Binder design against a Chitinophagaceae response regulator receiver domain-containing protein

Target sequence: MEKILIIDDDQDQLFLLQTILKRNGLLVCTAQSEQEIYATIAREHPKLILMDVLLSGADGRIICRRLKASSYRSIPVIIFSGHPGAQKNYAEFGADDFLPKPFREKTLLKKLSRFVQVDKGEVAG

Starting minibinder sequence: MEEFVRRLRRELRERGLPAHIRESEDGENYAVIVPLPKGRKMMLIFDNDGEADVYVLTNSGYEFIEELSVFSVEEIVKYVLEKYEKYR

Folding the sequences together gives this model.
Amino acid sequence: MEKILIIDDDQDQLFLLQTILKRNGLLVCTAQSEQEIYATIAREHPKLILMDVLLSGADGRIICRRLKASSYRSIPVIIFSGHPGAQKNYAEFGADDFLPKPFREKTLLKKLSRFVQVDKGEVAG
Amino acid sequence: MEEFVRRLRRELRERGLPAHIRESEDGENYAVIVPLPKGRKMMLIFDNDGEADVYVLTNSGYEFIEELSVFSVEEIVKYVLEKYEKYR
Repeated sequence: MEKILIIDDDQDQLFLLQTILKRNGLLVCTAQSEQEIYATIAREHPKLILMDVLLSGADGRIICRRLKASSYRSIPVIIFSGHPGAQKNYAEFGADDFLPKPFREKTLLKKLSRFVQVDKGEVAG
Repeated sequence: MEEFVRRLRRELRERGLPAHIRESEDGENYAVIVPLPKGRKMMLIFDNDGEADVYVLTNSGYEFIEELSVFSVEEIVKYVLEKYEKYR
């Protein structure tokens, strides 16, 4: 099963994403700060990163830019946000896609399917 | 959909269920969050196509309940009240 790294410090959002991903046959690992991200990638080897823009005094878009300038540049990054303007500029930071919050489960799964295998039996509806 | 969720919130508030609305930046989705008994919450995420995902938040996290389609404000109010009674 493919592993998704979720980078978000909002516990309710983490629970929602974990619920969606697990019921669709995906493994989940999490990080809540930039300091945790690199160690987690090295340990868990995620296939894709879901990155929130608003992270405890940090901007996930800036973190994405750093990841894309690093040896982890090949890992797809989807930025998700309710932050004004993020939809207009996510690609400038190297992100591979964007997901506005709130979002439907089917929308998240469609975006993930561009990069990882998802259980189509329930998602295709 | 914006007018729909605002009317839904008003109708729920008249029934004693204060709800919160969150709107996506692109205007395509709206979350309506409604209190349930014993500290639980229901979250309904609507899109502009008239479909919604329904979740219930508990101590152990979100539980997916079902996908809804083709509804009116009245139908959703009735749905919420039925779930409220179920979780009493």

All structures and binding effects described here are predicted by computation, not measured in a laboratory.

Trial 1. The binder changes are Glu23→Tyr/Asp47→Glu. Glu23 grazes target Lys101 and Pro102, while Asp47 rests against target Arg104 and forms salt bridges with it and Lys106. The pair is predicted to destabilize the complex relative to the starting design, which remains the running best. The variant has no reliable pose. Glutamate keeps the charge but reaches farther, which may spoil the salt bridges, though the tyrosine could also be responsible.

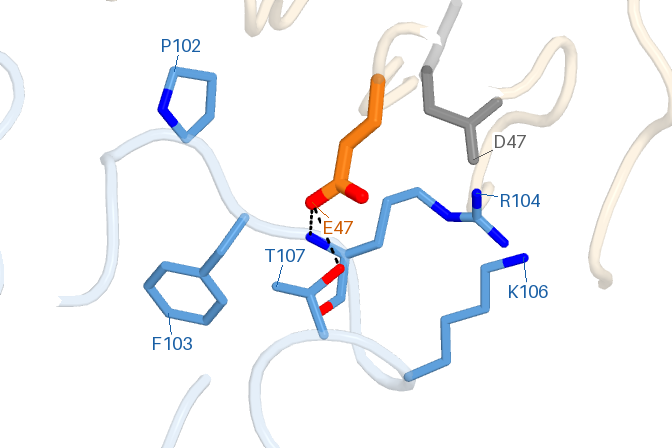
Asp47→Glu near target Arg104 and Lys106, with the old side chain gray, the new one orange and target residues blue. Each close-up shows one of several predicted models, with close polar atoms joined by dashes; the text goes by what most predictions agree on, which may be fewer bonds.

Trial 2. In Glu25→Asp/Tyr55→Trp, binder Glu25 contacts target Pro84 and hydrogen-bonds to the Gly85 backbone. Binder Tyr55 lies against target Leu16 and Ile20 and hydrogen-bonds to Glu105. Computed against the running best, the outcome is negative for binding. Both hydrogen bonds disappear, probably because aspartate is too short and tryptophan lacks the hydroxyl. New contacts, from Trp55 to target Thr19 and binder Ile45 to target Phe103, apparently do not compensate.

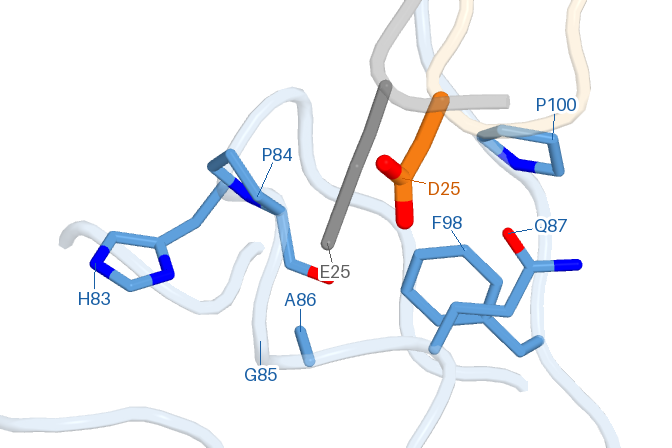
Glu25→Asp near target Pro84 and Gly85.

Trial 3. Gly61→Met/Phe64→Leu alters a binder loop residue that brushes target Phe15 and a strand residue that leans on target Arg23. Predicted binding goes down. Met61 gains little, and Leu64 still meets Arg23. Binder Glu51 adds a backbone hydrogen bond to target Arg104, but binder Tyr55 loses target Ile20 and binder Glu67 loses its Arg104 salt bridge, suggesting a shifted fit.

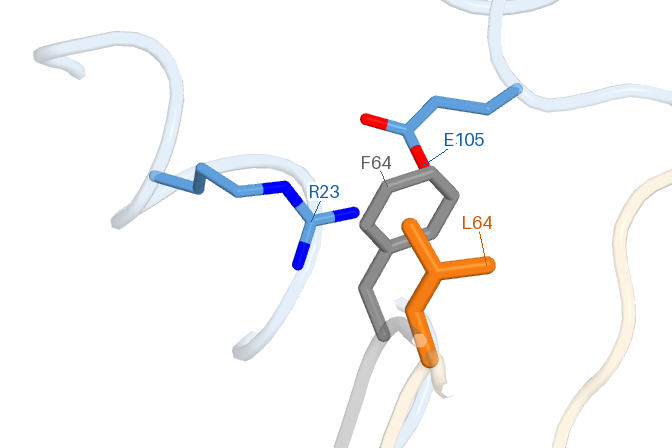
Phe64→Leu near target Arg23 and Glu105.

Trial 4. Ser24→Thr/Asn29→Pro replaces binder residues that both sit against target Pro102. The changes are predicted to destabilize the complex, and no trustworthy pose emerges. Proline lacks a backbone NH and may disturb the binder's second strand, although its effect cannot be separated from the threonine's.

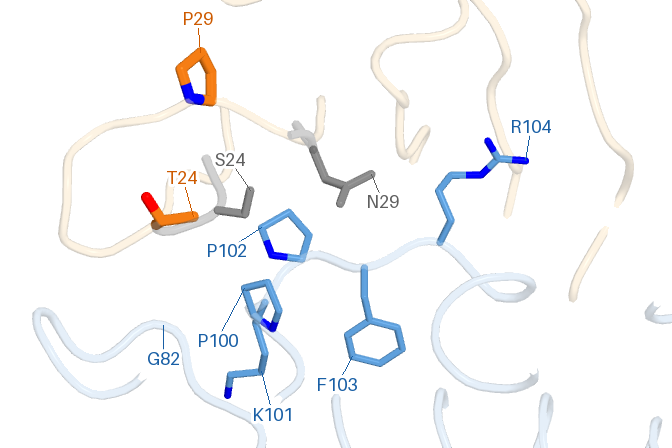
Ser24→Thr/Asn29→Pro near target Pro102, with the variant laid onto the earlier design's pose.

Trial 5. In Ala31→Leu/Ala52→His, binder Ala31 nestles against target Pro102 and binder Ala52 lightly touches target Arg104. The computed outcome is strongly negative for binding. The variant cannot be placed with confidence. Both changes add bulk where only a methyl group stood, so crowding is plausible.

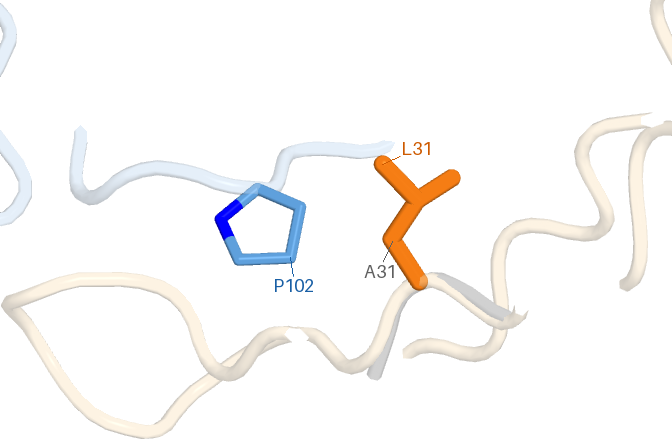
Ala31→Leu near target Pro102, with the variant laid onto the earlier design's pose.

Trial 6. Asp47→Glu/Phe64→Trp lengthens the binder acid paired with target Arg104 and Lys106 and enlarges the ring on target Arg23. Predicted binding falls sharply, leaving no dependable pose. Each change preserves chemical character, so altered size may be the trouble at either site.

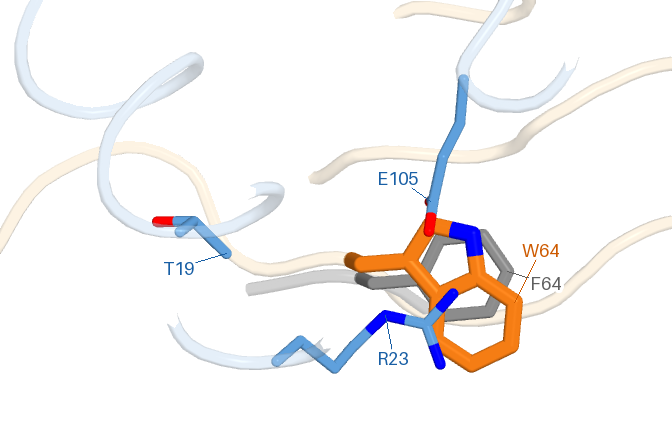
Phe64→Trp near target Thr19, Arg23 and Glu105.

Trial 7. In Ile45→Met/Glu51→Asp, binder Ile45 presses against target Arg104, and binder Glu51 forms salt bridges with Arg104 and Lys106. The pair is predicted to destabilize the complex greatly. The pose is unresolved, but methionine's length may suit this space poorly, or the shorter acid may miss its partners.

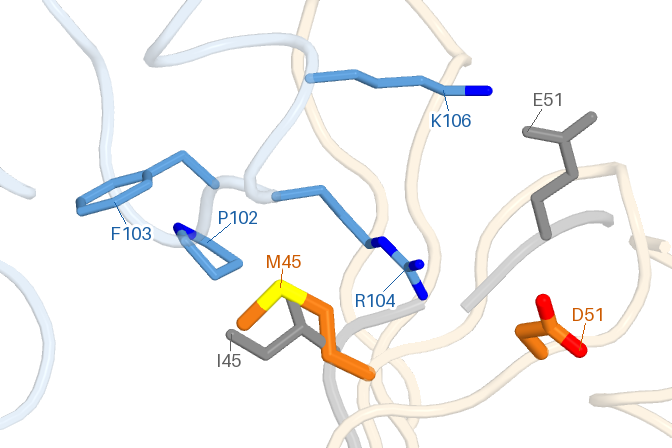
Ile45→Met/Glu51→Asp near target Phe103, Arg104 and Lys106.

Trial 8. Ala31→Gly/Tyr55→Ile trims the binder's methyl group on target Pro102 and removes the ring that meets target Leu16, Ile20 and Glu105. The computed outcome is negative for binding. Gly31 only skims Pro102, and Ile55 only skims Leu16. Binder Asp26 and Ile45 gain contacts, but binder Glu25, Tyr62 and Phe64 lose interactions with target Pro84, Thr19 and Arg23, respectively. The smaller residues probably leave gaps that let the binder shift.

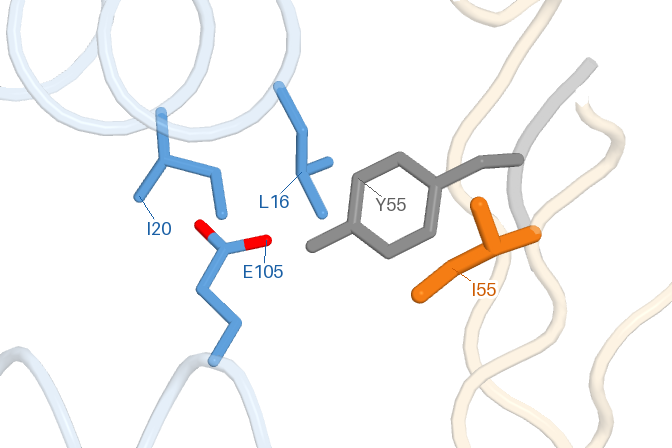
Tyr55→Ile near target Leu16, Ile20 and Glu105.

Trial 9. Phe64→Leu alone replaces the binder ring lying against target Arg23. Predicted binding drops steeply, and the pose becomes uncertain. This isolates position 64, where a flat aromatic face probably supports arginine better than a branched side chain does. The contacts do not explain why the loss was milder alongside Gly61→Met.

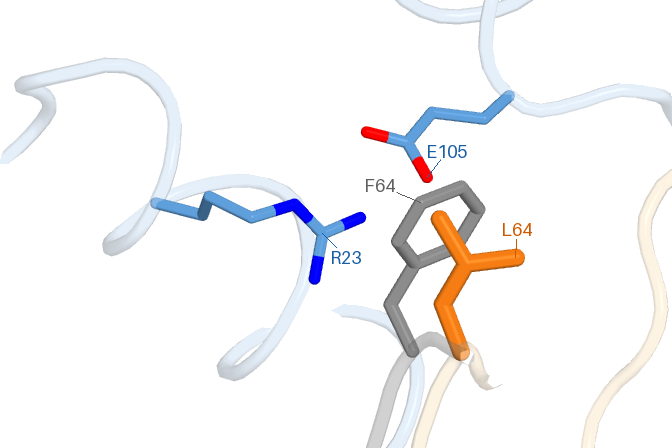
Phe64→Leu near target Arg23 and Glu105.

Trial 10. Asp47→Glu/Ala52→Phe changes the binder acid that pairs with target Arg104 and Lys106, and the alanine at the fringe of Arg104. The changes are predicted to destabilize the complex, with no reliable pose. Asp47→Glu has now fared badly with different partners, which casts suspicion on it without isolating it.

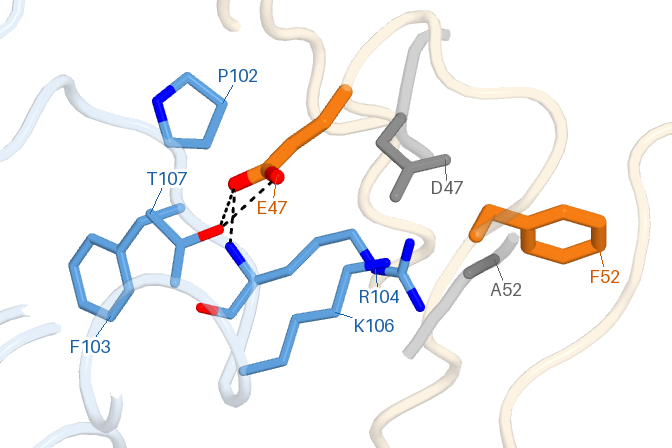
Asp47→Glu/Ala52→Phe near target Arg104 and Lys106.

Trial 11. In Phe64→Tyr/Glu67→Asn, binder Phe64 contacts target Arg23 and binder Glu67 forms a salt bridge with target Arg104. The computed outcome is negative for binding, and the binder's placement is uncertain. Neutral asparagine cannot form a salt bridge, a likely cost, and the added hydroxyl at 64 may also be unwelcome.

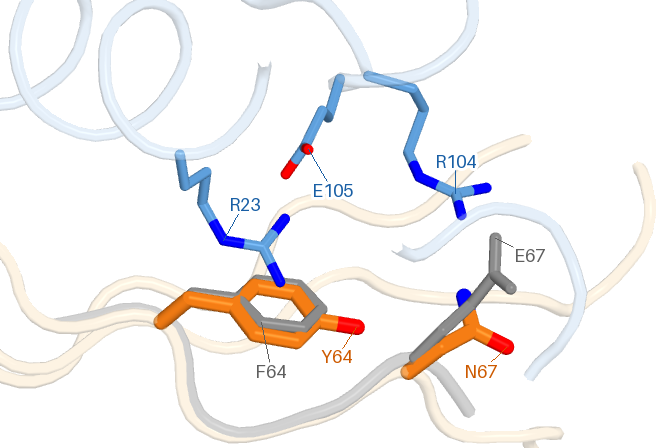
Phe64→Tyr/Glu67→Asn near target Arg23, Arg104 and Glu105.

Trial 12. Arg22→Tyr/Ile45→Val alters a binder residue that grazes target Pro102 and another that presses on target Arg104. Predicted binding rises greatly, and this variant becomes the running best. Tyr22 also just grazes Pro102, while Val45 lightly touches target Pro102, Phe103 and Arg104. These contacts hardly explain so large a gain. Valine may let the binder settle closer, or losing Arg22's charge may help near a basic target loop.

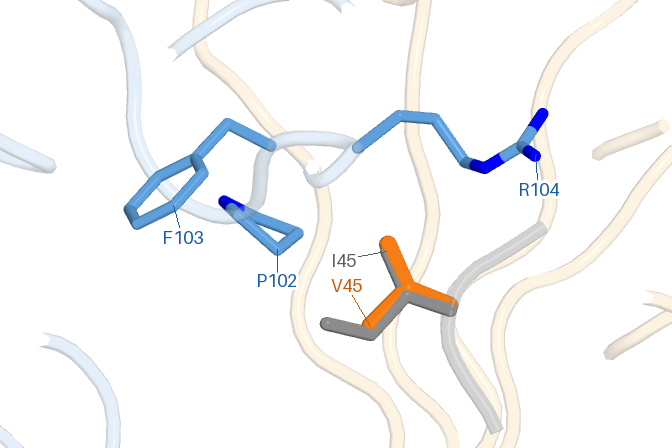
Ile45→Val near target Pro102, Phe103 and Arg104.

Trial 13. In Lys41→His/Met43→Arg, binder Lys41 has no persistent target contact and binder Met43 lies against target Leu16. The pair is predicted to stabilize the complex, and both changes are carried forward. His41 likewise makes no steady contact, and Arg43 keeps Leu16, so the contacts leave the gain unexplained. Arginine may offer a hydrocarbon stem to the leucine while bringing positive charge near target Asp12.

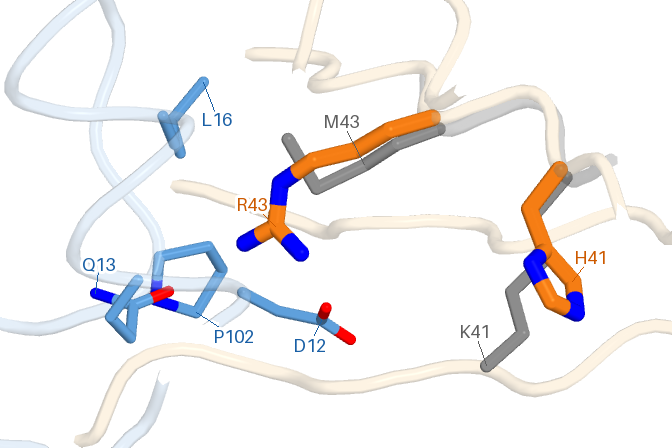
Lys41→His/Met43→Arg near target Asp12, Gln13 and Leu16.

Trial 14. Val45→Trp replaces the binder valine, which in the running best sits against target Arg104. The computed outcome is strongly negative for binding, and no credible pose remains. The indole ring is probably too large for this spot, consistent with the earlier results for methionine and valine.

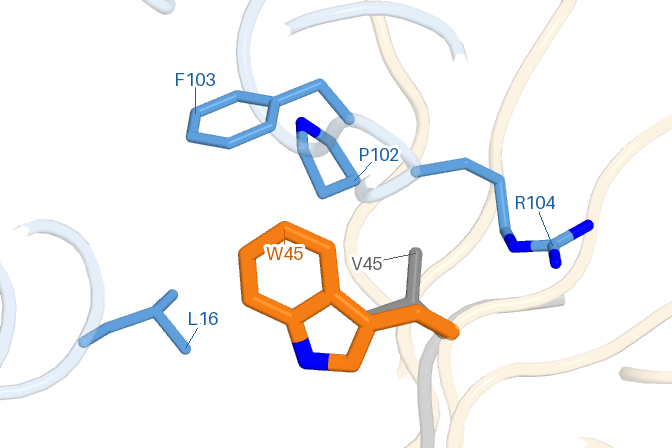
Val45→Trp near target Pro102, Phe103 and Arg104.

Trial 15. Glu23→Asp/Ala52→Gly shortens binder residues that brush target Lys101 and Pro102, and target Arg104, respectively. Predicted binding is essentially flat, so the running best stays. Both positions remain peripheral. Binder Tyr22 and Asn29 gain interactions with Pro102, and binder Arg43 forms a salt bridge with target Asp12, but binder Glu51 loses its bridge to Arg104. The gains and the loss may cancel.

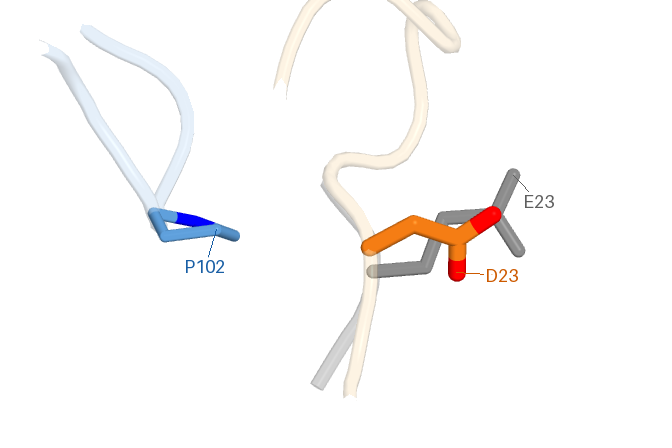
Glu23→Asp near target Pro102.

Trial 16. Leu57→Met changes a residue in the binder's fourth strand that only just reaches target Asp12 and Phe15. It is predicted to stabilize the complex and joins the running best. Met57 now rests firmly on Phe15, and binder His41 and Tyr62 gain hydrogen bonds to Asp12. The longer, flexible side chain probably fits the aromatic ring better and lets its neighbors settle.

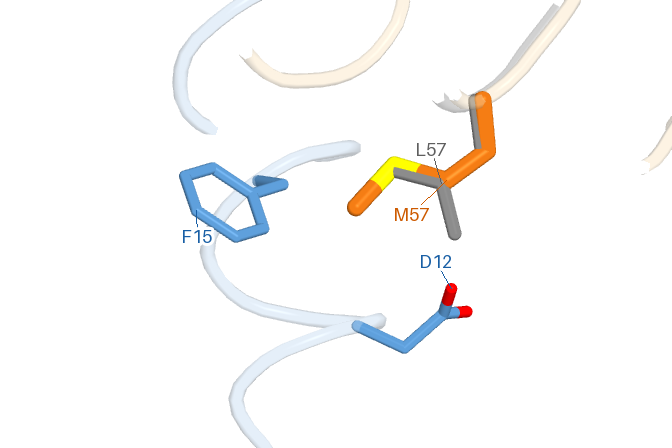
Leu57→Met near target Asp12 and Phe15.

Trial 17. In Ala52→Trp/Met57→Lys, binder Ala52 skirts target Arg104 and binder Met57 lies on target Phe15. The computed outcome is negative for binding. Trp52 remains marginal, while Lys57 keeps Phe15 and forms a salt bridge with target Asp12. However, binder His41 and Tyr62 lose their hydrogen bonds to Asp12. Lysine may be displacing them, though the tryptophan's bulk could also contribute.

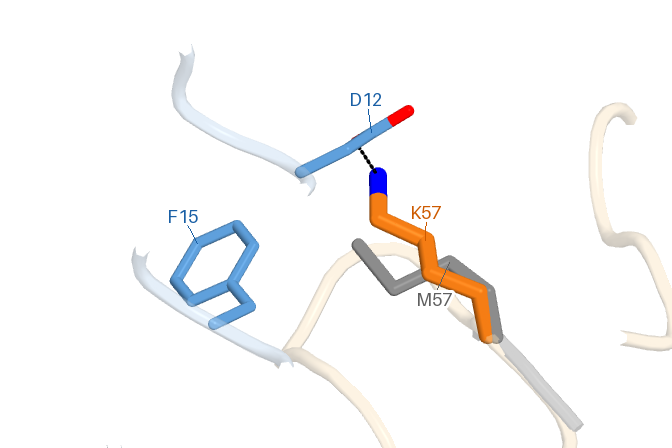
Met57→Lys near target Asp12 and Phe15.

Trial 18. Asn29→Thr changes a binder residue that sits against target Pro102. Predicted binding is about level with the running best, and the change is not kept. Thr29 touches both Pro102 and target Phe103, and binder Asp49 gains a salt bridge with target Lys106, but binder His41 loses its hydrogen bond to target Asp12. Either small polar residue seems to serve here.

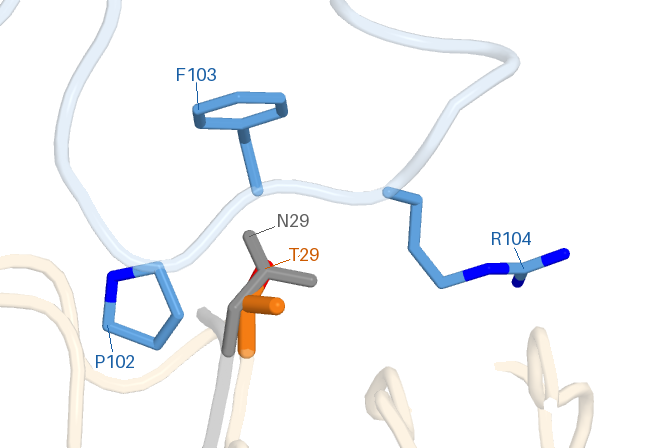
Asn29→Thr near target Pro102, Phe103 and Arg104.

The best design overall comes from trial 16 and carries Arg22→Tyr/Lys41→His/Met43→Arg/Ile45→Val/Leu57→Met. It is predicted to bind far better than the starting design, with a confidently modelled interface.

Final sequence: MEEFVRRLRRELRERGLPAHIYESEDGENYAVIVPLPKGRHMRLVFDNDGEADVYVMTNSGYEFIEELSVFSVEEIVKYVLEKYEKYR

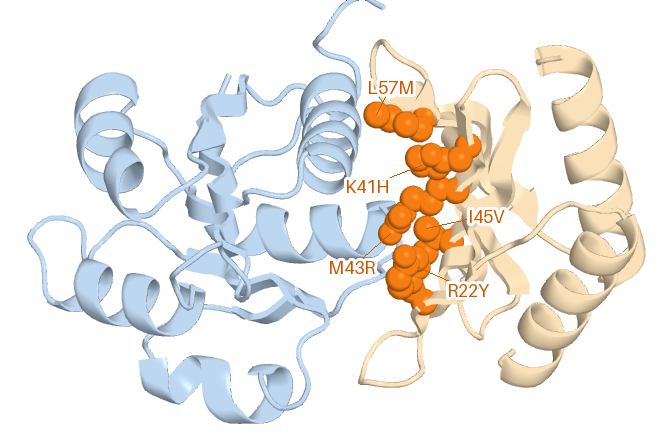
The final complex, with the target pale blue, the binder pale orange and side chains that differ from the start as orange spheres.

The predictions favor a binder whose strands cover both the target's Pro102–Arg104 loop and its Asp12–Arg23 helix. Along the loop, they favor small residues: Ala31 and Asn29 or Thr29 against target Pro102, and Val45 against target Phe103 and Arg104. Binder Asp47, Glu51, Asp53 and Glu67 surround Arg104 with negative charge, with Glu51 also reaching target Lys106. Farther along the surface, binder Glu25 has the length to reach the target's Gly85 backbone.

On the helix, the predictions favor aromatic and long, flexible side chains. Binder Tyr55 covers target Leu16 and Ile20 while hydrogen-bonding to Glu105, and binder Phe64 supports target Arg23. Binder Met57 meets target Phe15, and binder Arg43 meets Leu16. Binder Tyr62 spans the helix from target Asp12 to Thr19 and, with binder His41, supplies hydrogen bonds to Asp12.

The clearest things to avoid, each predicted to weaken binding by itself, are tryptophan at binder position 45 and leucine at 64. Paired changes also argue, less firmly, against resizing or neutralizing the acids around target Arg104, adding bulk at binder 31 or 52, putting proline at 29 or lysine at 57, and replacing Tyr55.